The starting design is an 89-residue minibinder that lays a β-sheet across several helices of a thiamine pyrophosphate-binding protein from Chloroflexota.

Target sequence: MINSYDAIEAISEVRGNAIVVSIMTPNRYFEKLSKNKDLDLPVFGAMGKASNIALGISIARPDKKVFVLDGDGSLLMNAGSLVTVATQKPKNFFHFVFNDGVYTTTGGQPIPGSQIIDFTGLAESCGYAKSFQFEDIEDFITKLPLIIDMEGPIFVNLKVFNDSRDPGMYMRDISEIMKNLRLFLFEN

Starting binder sequence: GIIVYFDDNTFVLILDSKKGNLYILFYDKIQGELVIFFAGDDDEGFVFGEIVFDDDDLEEAVRRFADEFLDEDDREEVLRALEEYLRRR

The binder's I3, I14, I24, F26 and F37 cover a largely nonpolar surface that includes the target's I53, G56, I57, A60 and F186. Around it, binder D16 and E33 form salt bridges with target R182 and K49, and the binder's fifth strand pairs with the backbone of a target loop. All structures and outcomes here are computed, and none has been checked by experiment.

## Trial 1: E33->D

Binder E33, on the fourth strand, pairs with target K49. What does E33->D do?

It is predicted to impair binding. D33 loses the salt bridge and only grazes target N52, N78 and T84. Aspartate keeps the charge but is a carbon shorter, and in this setting it apparently falls short of the lysine.

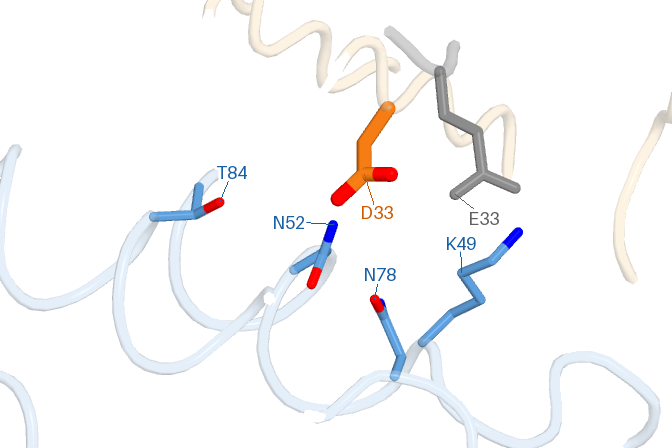
E33->D, with the old side chain in gray, the new one in orange, and target K49, N52, N78 and T84 in blue. Each close-up shows one of several predicted models, with close polar atoms joined by dashes; the description keeps to bonds found in a majority of the models.

## Trial 2: Q31->L

The binder's loop residue Q31 hydrogen-bonds to target N78 and rests against G80. How does Q31->L fare?

The design is predicted to bind worse. Leucine still meets target G80, but its side chain cannot hydrogen-bond, so the missing link to N78 is a likely cause.

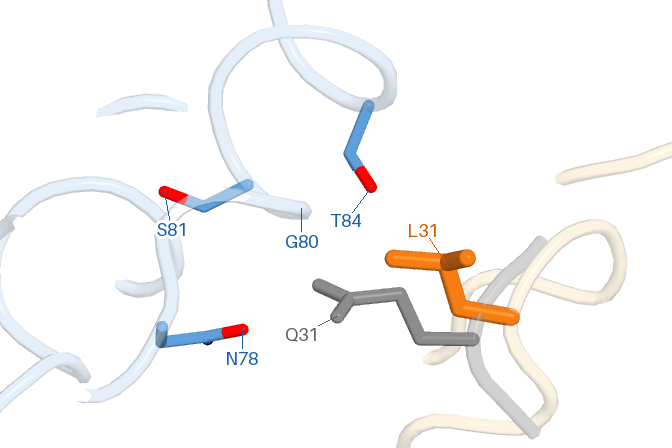
Q31->L near target N78, G80, S81 and T84.

## Trial 3: I3->K/E33->D

Binder I3, on the first strand, touches target A60 and F186, while E33 pairs with target K49. What follows from I3->K/E33->D?

Predicted binding is far worse. The pose shifts: K3 meets target F186 and hydrogen-bonds to the L185 backbone, D33 has no steady partner, and binder I14 leaves target I57 and A60. Since E33->D alone costs less, placing a charge on this nonpolar patch probably adds to the damage.

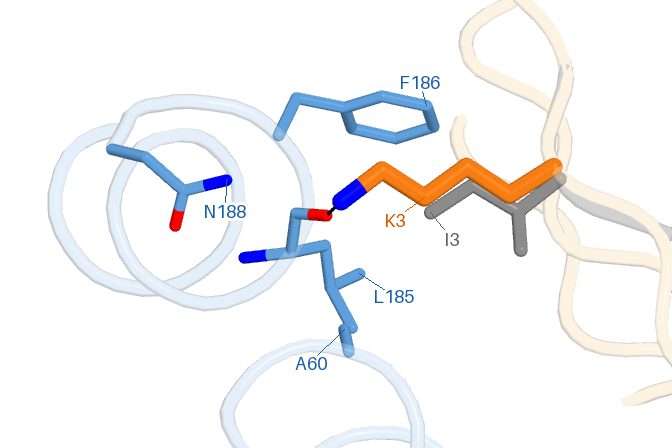
I3->K near target A60, L185 and F186, with the old binder laid onto the new pose.

## Trial 4: F26->V/V47->P

Binder F26, on the third strand, covers target N52, L55, G56 and T84. Binder V47, on the fifth, touches target V43, K49 and I53 and makes backbone hydrogen bonds with F44 and A46. What does F26->V/V47->P change?

Predicted binding stays about the same, and the starting design remains the current lead. V26 reaches only target G56, while P47 keeps the side-chain contacts without the backbone bonds. The contacts do not explain why these losses cost so little.

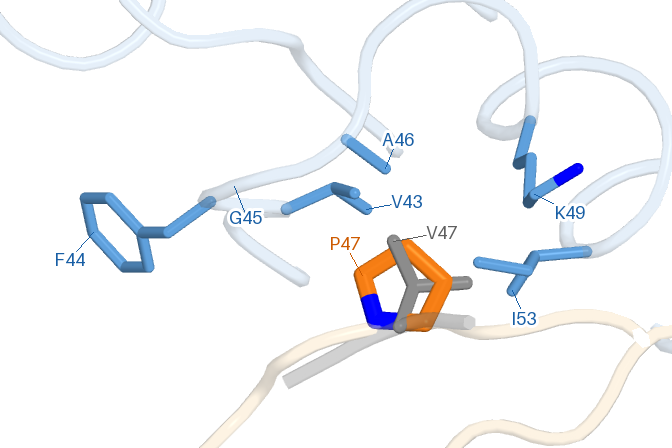
V47->P beside target V43, F44, A46, K49 and I53.

## Trial 5: F46->W

Binder F46, on the fifth strand, only brushes target F44. What is the effect of F46->W?

It is predicted to impair binding greatly. W46 lies against target I174, S175 and M178, but binder V35 leaves target I53 and binder I30 leaves target T87. Accommodating the larger ring may disturb the fit of the sheet.

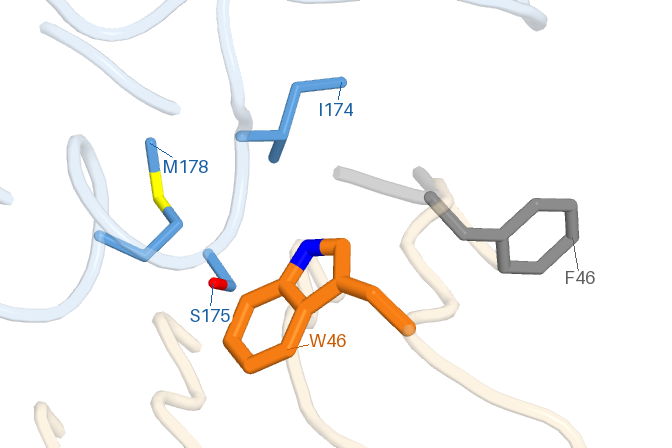
F46->W near target I174, S175 and M178, with the old binder laid onto the new pose.

## Trial 6: E44->R/F48->D

The binder's loop residue E44 touches target F44 and M171, and its fifth-strand F48 grazes target A46. How does E44->R/F48->D compare with the current lead?

It is predicted to bind far worse. R44 finds no lasting contact, D48 hardly reaches target F44, and binder I14 and V35 lose target I57 and I53. The altered charges may unsettle this edge of the sheet, but neither replacement can be singled out.

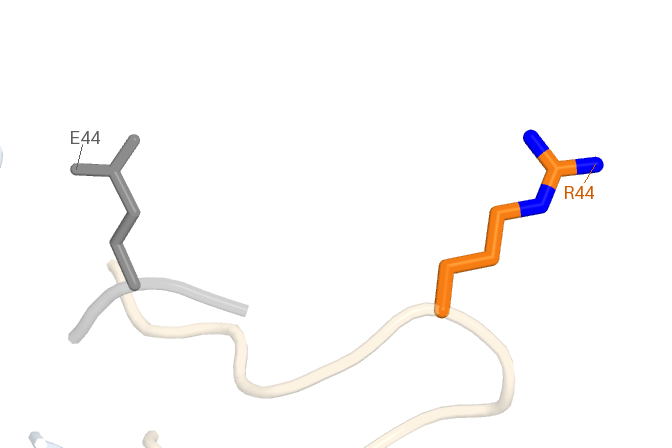
E44->R, with the old binder laid onto the new pose and no target residue close enough to draw.

## Trial 7: T10->V/E33->D

Binder T10, on the second strand, lightly touches target I59 and Q88, and E33 has its salt bridge to target K49. What comes of T10->V/E33->D?

The pair is predicted to improve binding, and both replacements enter the current lead. V10 rests against target Q88, while D33 pairs with target K49 and hydrogen-bonds to N52. Binder D7 also gains a hydrogen bond to target Q88. Because E33->D alone is unfavorable, valine appears to make the difference, perhaps by seating the sheet so that the shorter acid can reach.

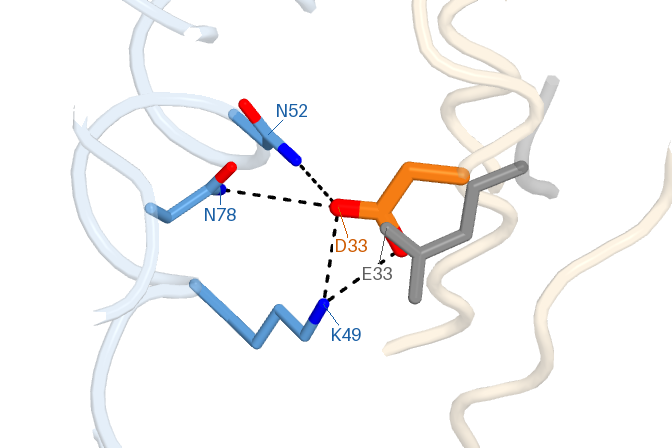
E33->D beside target K49, N52 and N78.

## Trial 8: D28->L

On the binder's third strand, D28 touches and hydrogen-bonds to target T84. What happens with D28->L?

Binding is predicted to be far worse, and the binder can no longer be placed reliably, so there are no new contacts to interpret. The hydrogen bond, which leucine cannot supply, may help to position the sheet.

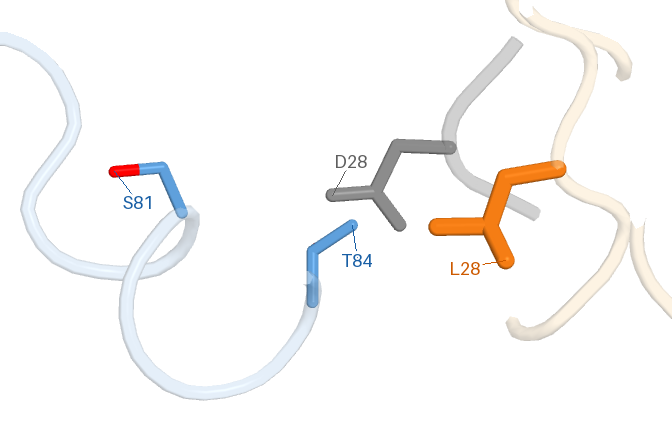
D28->L near target S81 and T84.

## Trial 9: F37->Y

In the current lead, the binder's fourth-strand F37 lies against target L41 and I53. What does adding a hydroxyl through F37->Y do?

This design is predicted to bind better and becomes the current lead. Y37 keeps those contacts, adds target P42, V43 and M178, and hydrogen-bonds to the backbone of P42 and F44. The backbone of binder G40 also gains a bond to target S175. Tyrosine probably suits a site where nonpolar side chains lie beside available backbone groups.

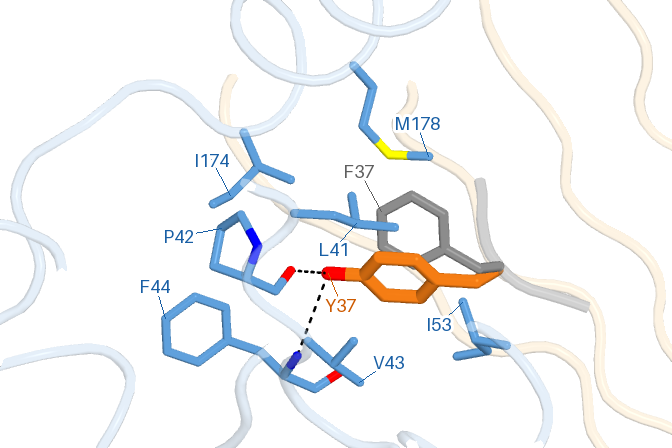
F37->Y among target L41, P42, V43, F44, I53 and M178.

## Trial 10: N21->E/E44->L

Binder N21, on the third strand, skims target K179 and R182, and binder E44 now just reaches target I174. How does N21->E/E44->L fare?

Predicted binding is essentially unchanged, and the pair is not kept. E21 only grazes target R182, as L44 does target I174. Both positions seem too peripheral for these side chains to gain much.

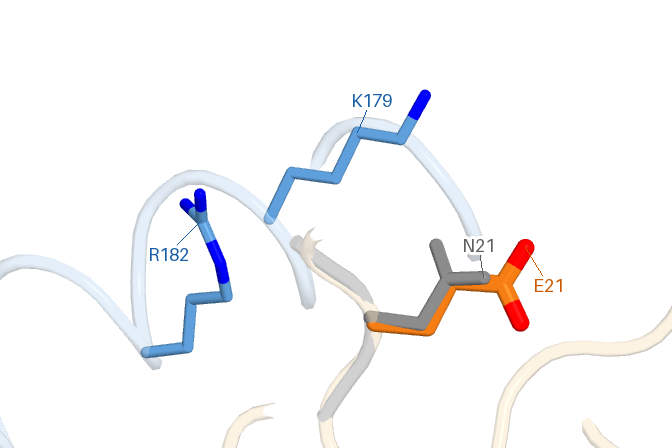
N21->E near target K179 and R182.

## Trial 11: G45->Q

The binder's G45, on the fifth strand, has only faint contact with target I174. What does G45->Q bring?

It makes little difference to predicted binding, so glycine stays. Q45 touches target F44 and I174 and hydrogen-bonds to the F44 backbone, but binder D43 loses its backbone bond to target I174. The gain and loss may cancel.

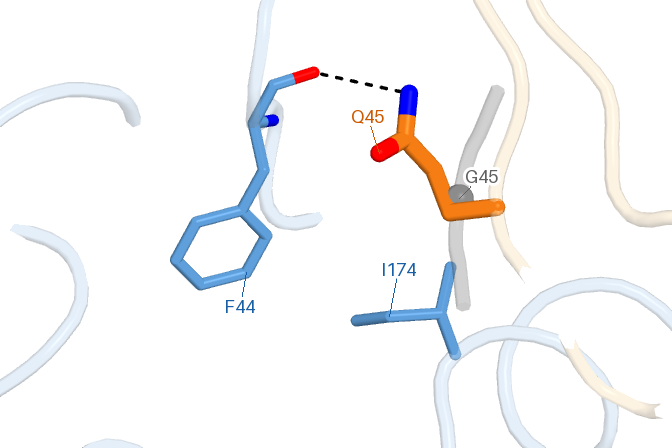
G45->Q beside target F44 and I174.

## Trial 12: D7->N/I24->V

The binder's first-strand D7 hydrogen-bonds to target Q88, and its third-strand I24 sits against target I53 and I57. What results from D7->N/I24->V?

Together they are predicted to impair binding. N7 keeps the hydrogen bond, whereas V24 scarcely reaches either target isoleucine. Looser nonpolar packing is a plausible cause, although the lost charge at binder position 7 could also contribute.

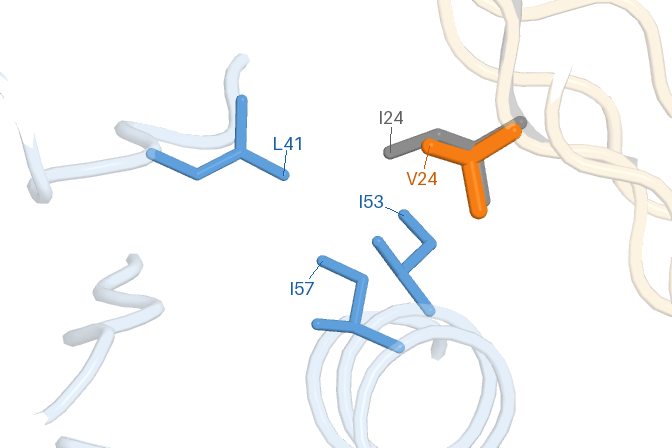
I24->V near target L41, I53 and I57.

## Trial 13: F26->L

Binder F26 still spans target N52, L55, G56 and T84. How does F26->L affect the design?

Predicted binding holds roughly level, and the current lead stands. L26 retains target N52 and L55, and binder V12 picks up target I59. A smaller nonpolar side chain seems adequate here.

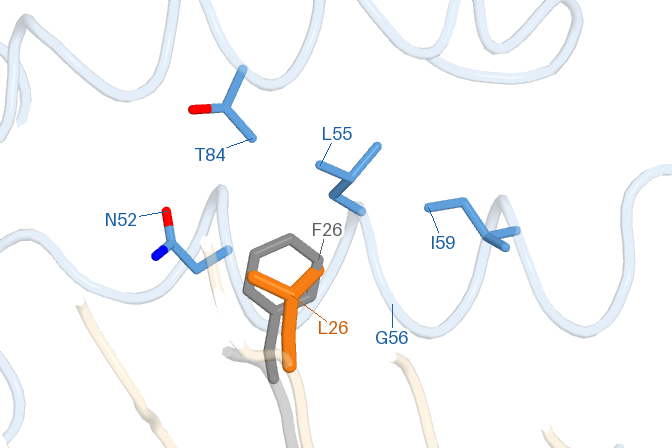
F26->L near target N52, L55, G56, I59 and T84.

## Trial 14: V35->R/V47->T

Binder V35, on the fourth strand, touches target K49, and binder V47 now rests on target G45 and A46. What does V35->R/V47->T do?

A large loss of binding is predicted. R35 puts its positive charge close to target K49, T47 has no stable contact, and binder Y37 loses its bond to target P42. Repulsion and lost packing could both matter, and this trial cannot separate them.

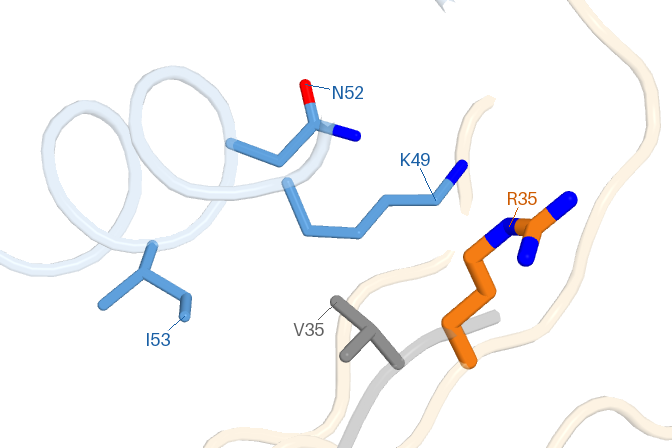
V35->R beside target K49, N52 and I53.

## Trial 15: I14->L

The binder's second-strand I14 contacts target I57, A60 and F186. What is the result of I14->L?

The design is predicted to bind about as well, and the replacement is not carried forward. L14 keeps target A60 and F186 but loses I57, while binder V12 gains target I59. Similar size and nonpolar character probably preserve enough of the fit.

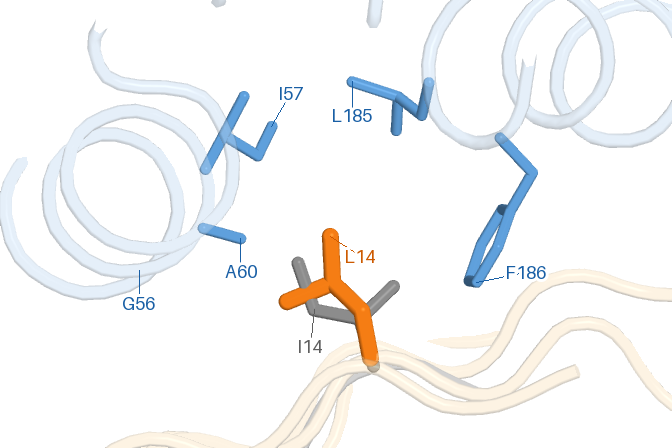
I14->L among target I57, A60 and F186.

## Trial 16: I14->T/V47->S

With binder I14 on that same patch and binder V47 against target G45 and A46, how does I14->T/V47->S fare?

It is predicted to bind much worse. T14 retains only target F186, S47 has no consistent partner, and binder V12 leaves target G56. Small polar side chains likely cover these surfaces poorly, though each replacement's share is unknown.

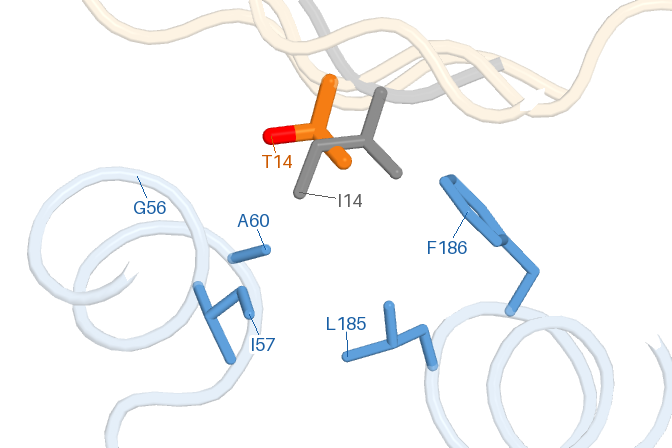
I14->T near target G56, I57, A60 and F186.

## Trial 17: F26->Q

The ring of binder F26 lies over target N52, L55, G56 and T84. What follows from F26->Q?

This replacement is predicted to impair binding severely. Q26 touches and hydrogen-bonds to target N52 but gives up the other contacts. Since leucine is tolerated, the likely problem is burying a polar amide, more than losing the ring.

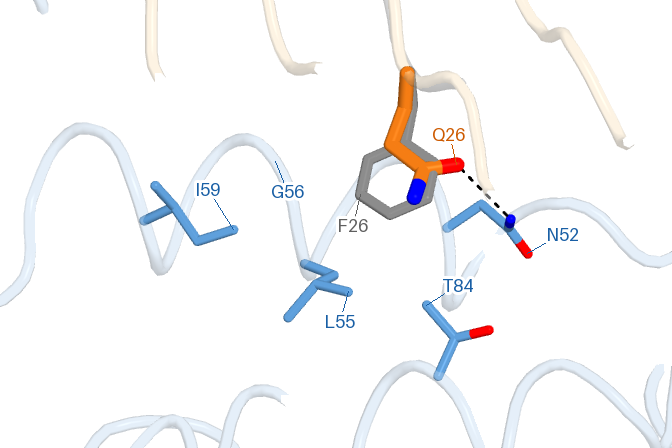
F26->Q near target N52, L55, G56 and T84.

## Trial 18: D7->P/F26->L

Binder D7 hydrogen-bonds to target Q88, and binder F26 covers the patch around target L55. What does D7->P/F26->L do?

Predicted binding falls sharply. P7 touches target I59 and Q88 without the hydrogen bond, L26 meets target N52 and L55, and binder I24 leaves target I53. F26->L alone is neutral, which points to proline, by itself or in this combination. Lacking a backbone NH, it may also distort the first strand.

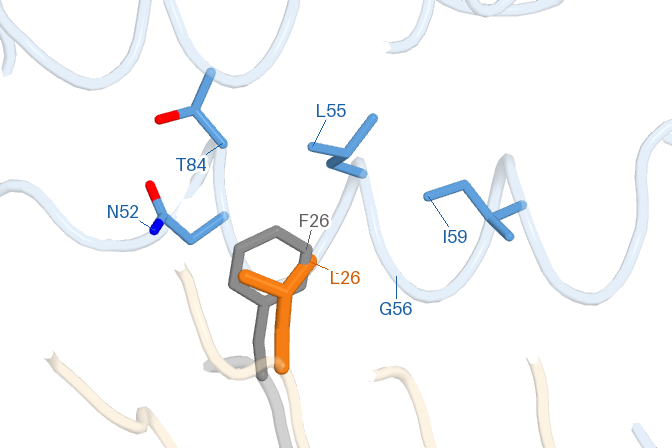
F26->L beside target N52, L55, G56 and I59.

## The resulting design

The best design overall carries T10->V/E33->D/F37->Y. It is predicted to bind far better than the start, with a confidently modelled interface.

Final binder sequence: GIIVYFDDNVFVLILDSKKGNLYILFYDKIQGDLVIYFAGDDDEGFVFGEIVFDDDDLEEAVRRFADEFLDEDDREEVLRALEEYLRRR

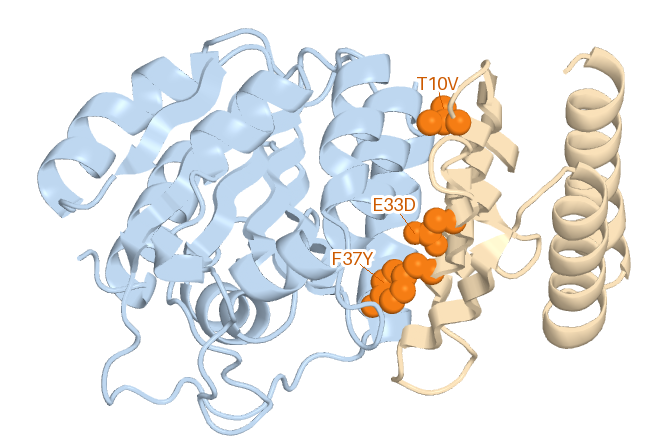
The final complex, with the target in pale blue, the binder in pale orange and the side chains that differ from the start as orange spheres.

The predictions favor a nonpolar sheet face, with binder positions 3, 14, 22, 24 and 26 covering the target's helices. Leucine is tolerated at 14 or 26, while isoleucine remains the safer choice at 24. They also favor tyrosine at binder position 37, where it reaches the backbone of target P42 and F44, and valine at 10, against target Q88.

Around that face, the favored design keeps specific polar partners: binder D28 with target T84, binder Q31 with target N78, and an acid at binder position 33 with target K49, where aspartate is favored only alongside V10. Binder D7 bonds to target Q88, and binder D16 pairs with target R182, although no trial tests that salt bridge.

The predictions disfavor leucine at binder positions 28 and 31, glutamine at 26 and tryptophan at 46. Combined replacements also argue, less directly, against lysine at 3, proline at 7, small polar residues at 14 and 47, arginine at 44 together with aspartate at 48, and a positive charge beside target K49.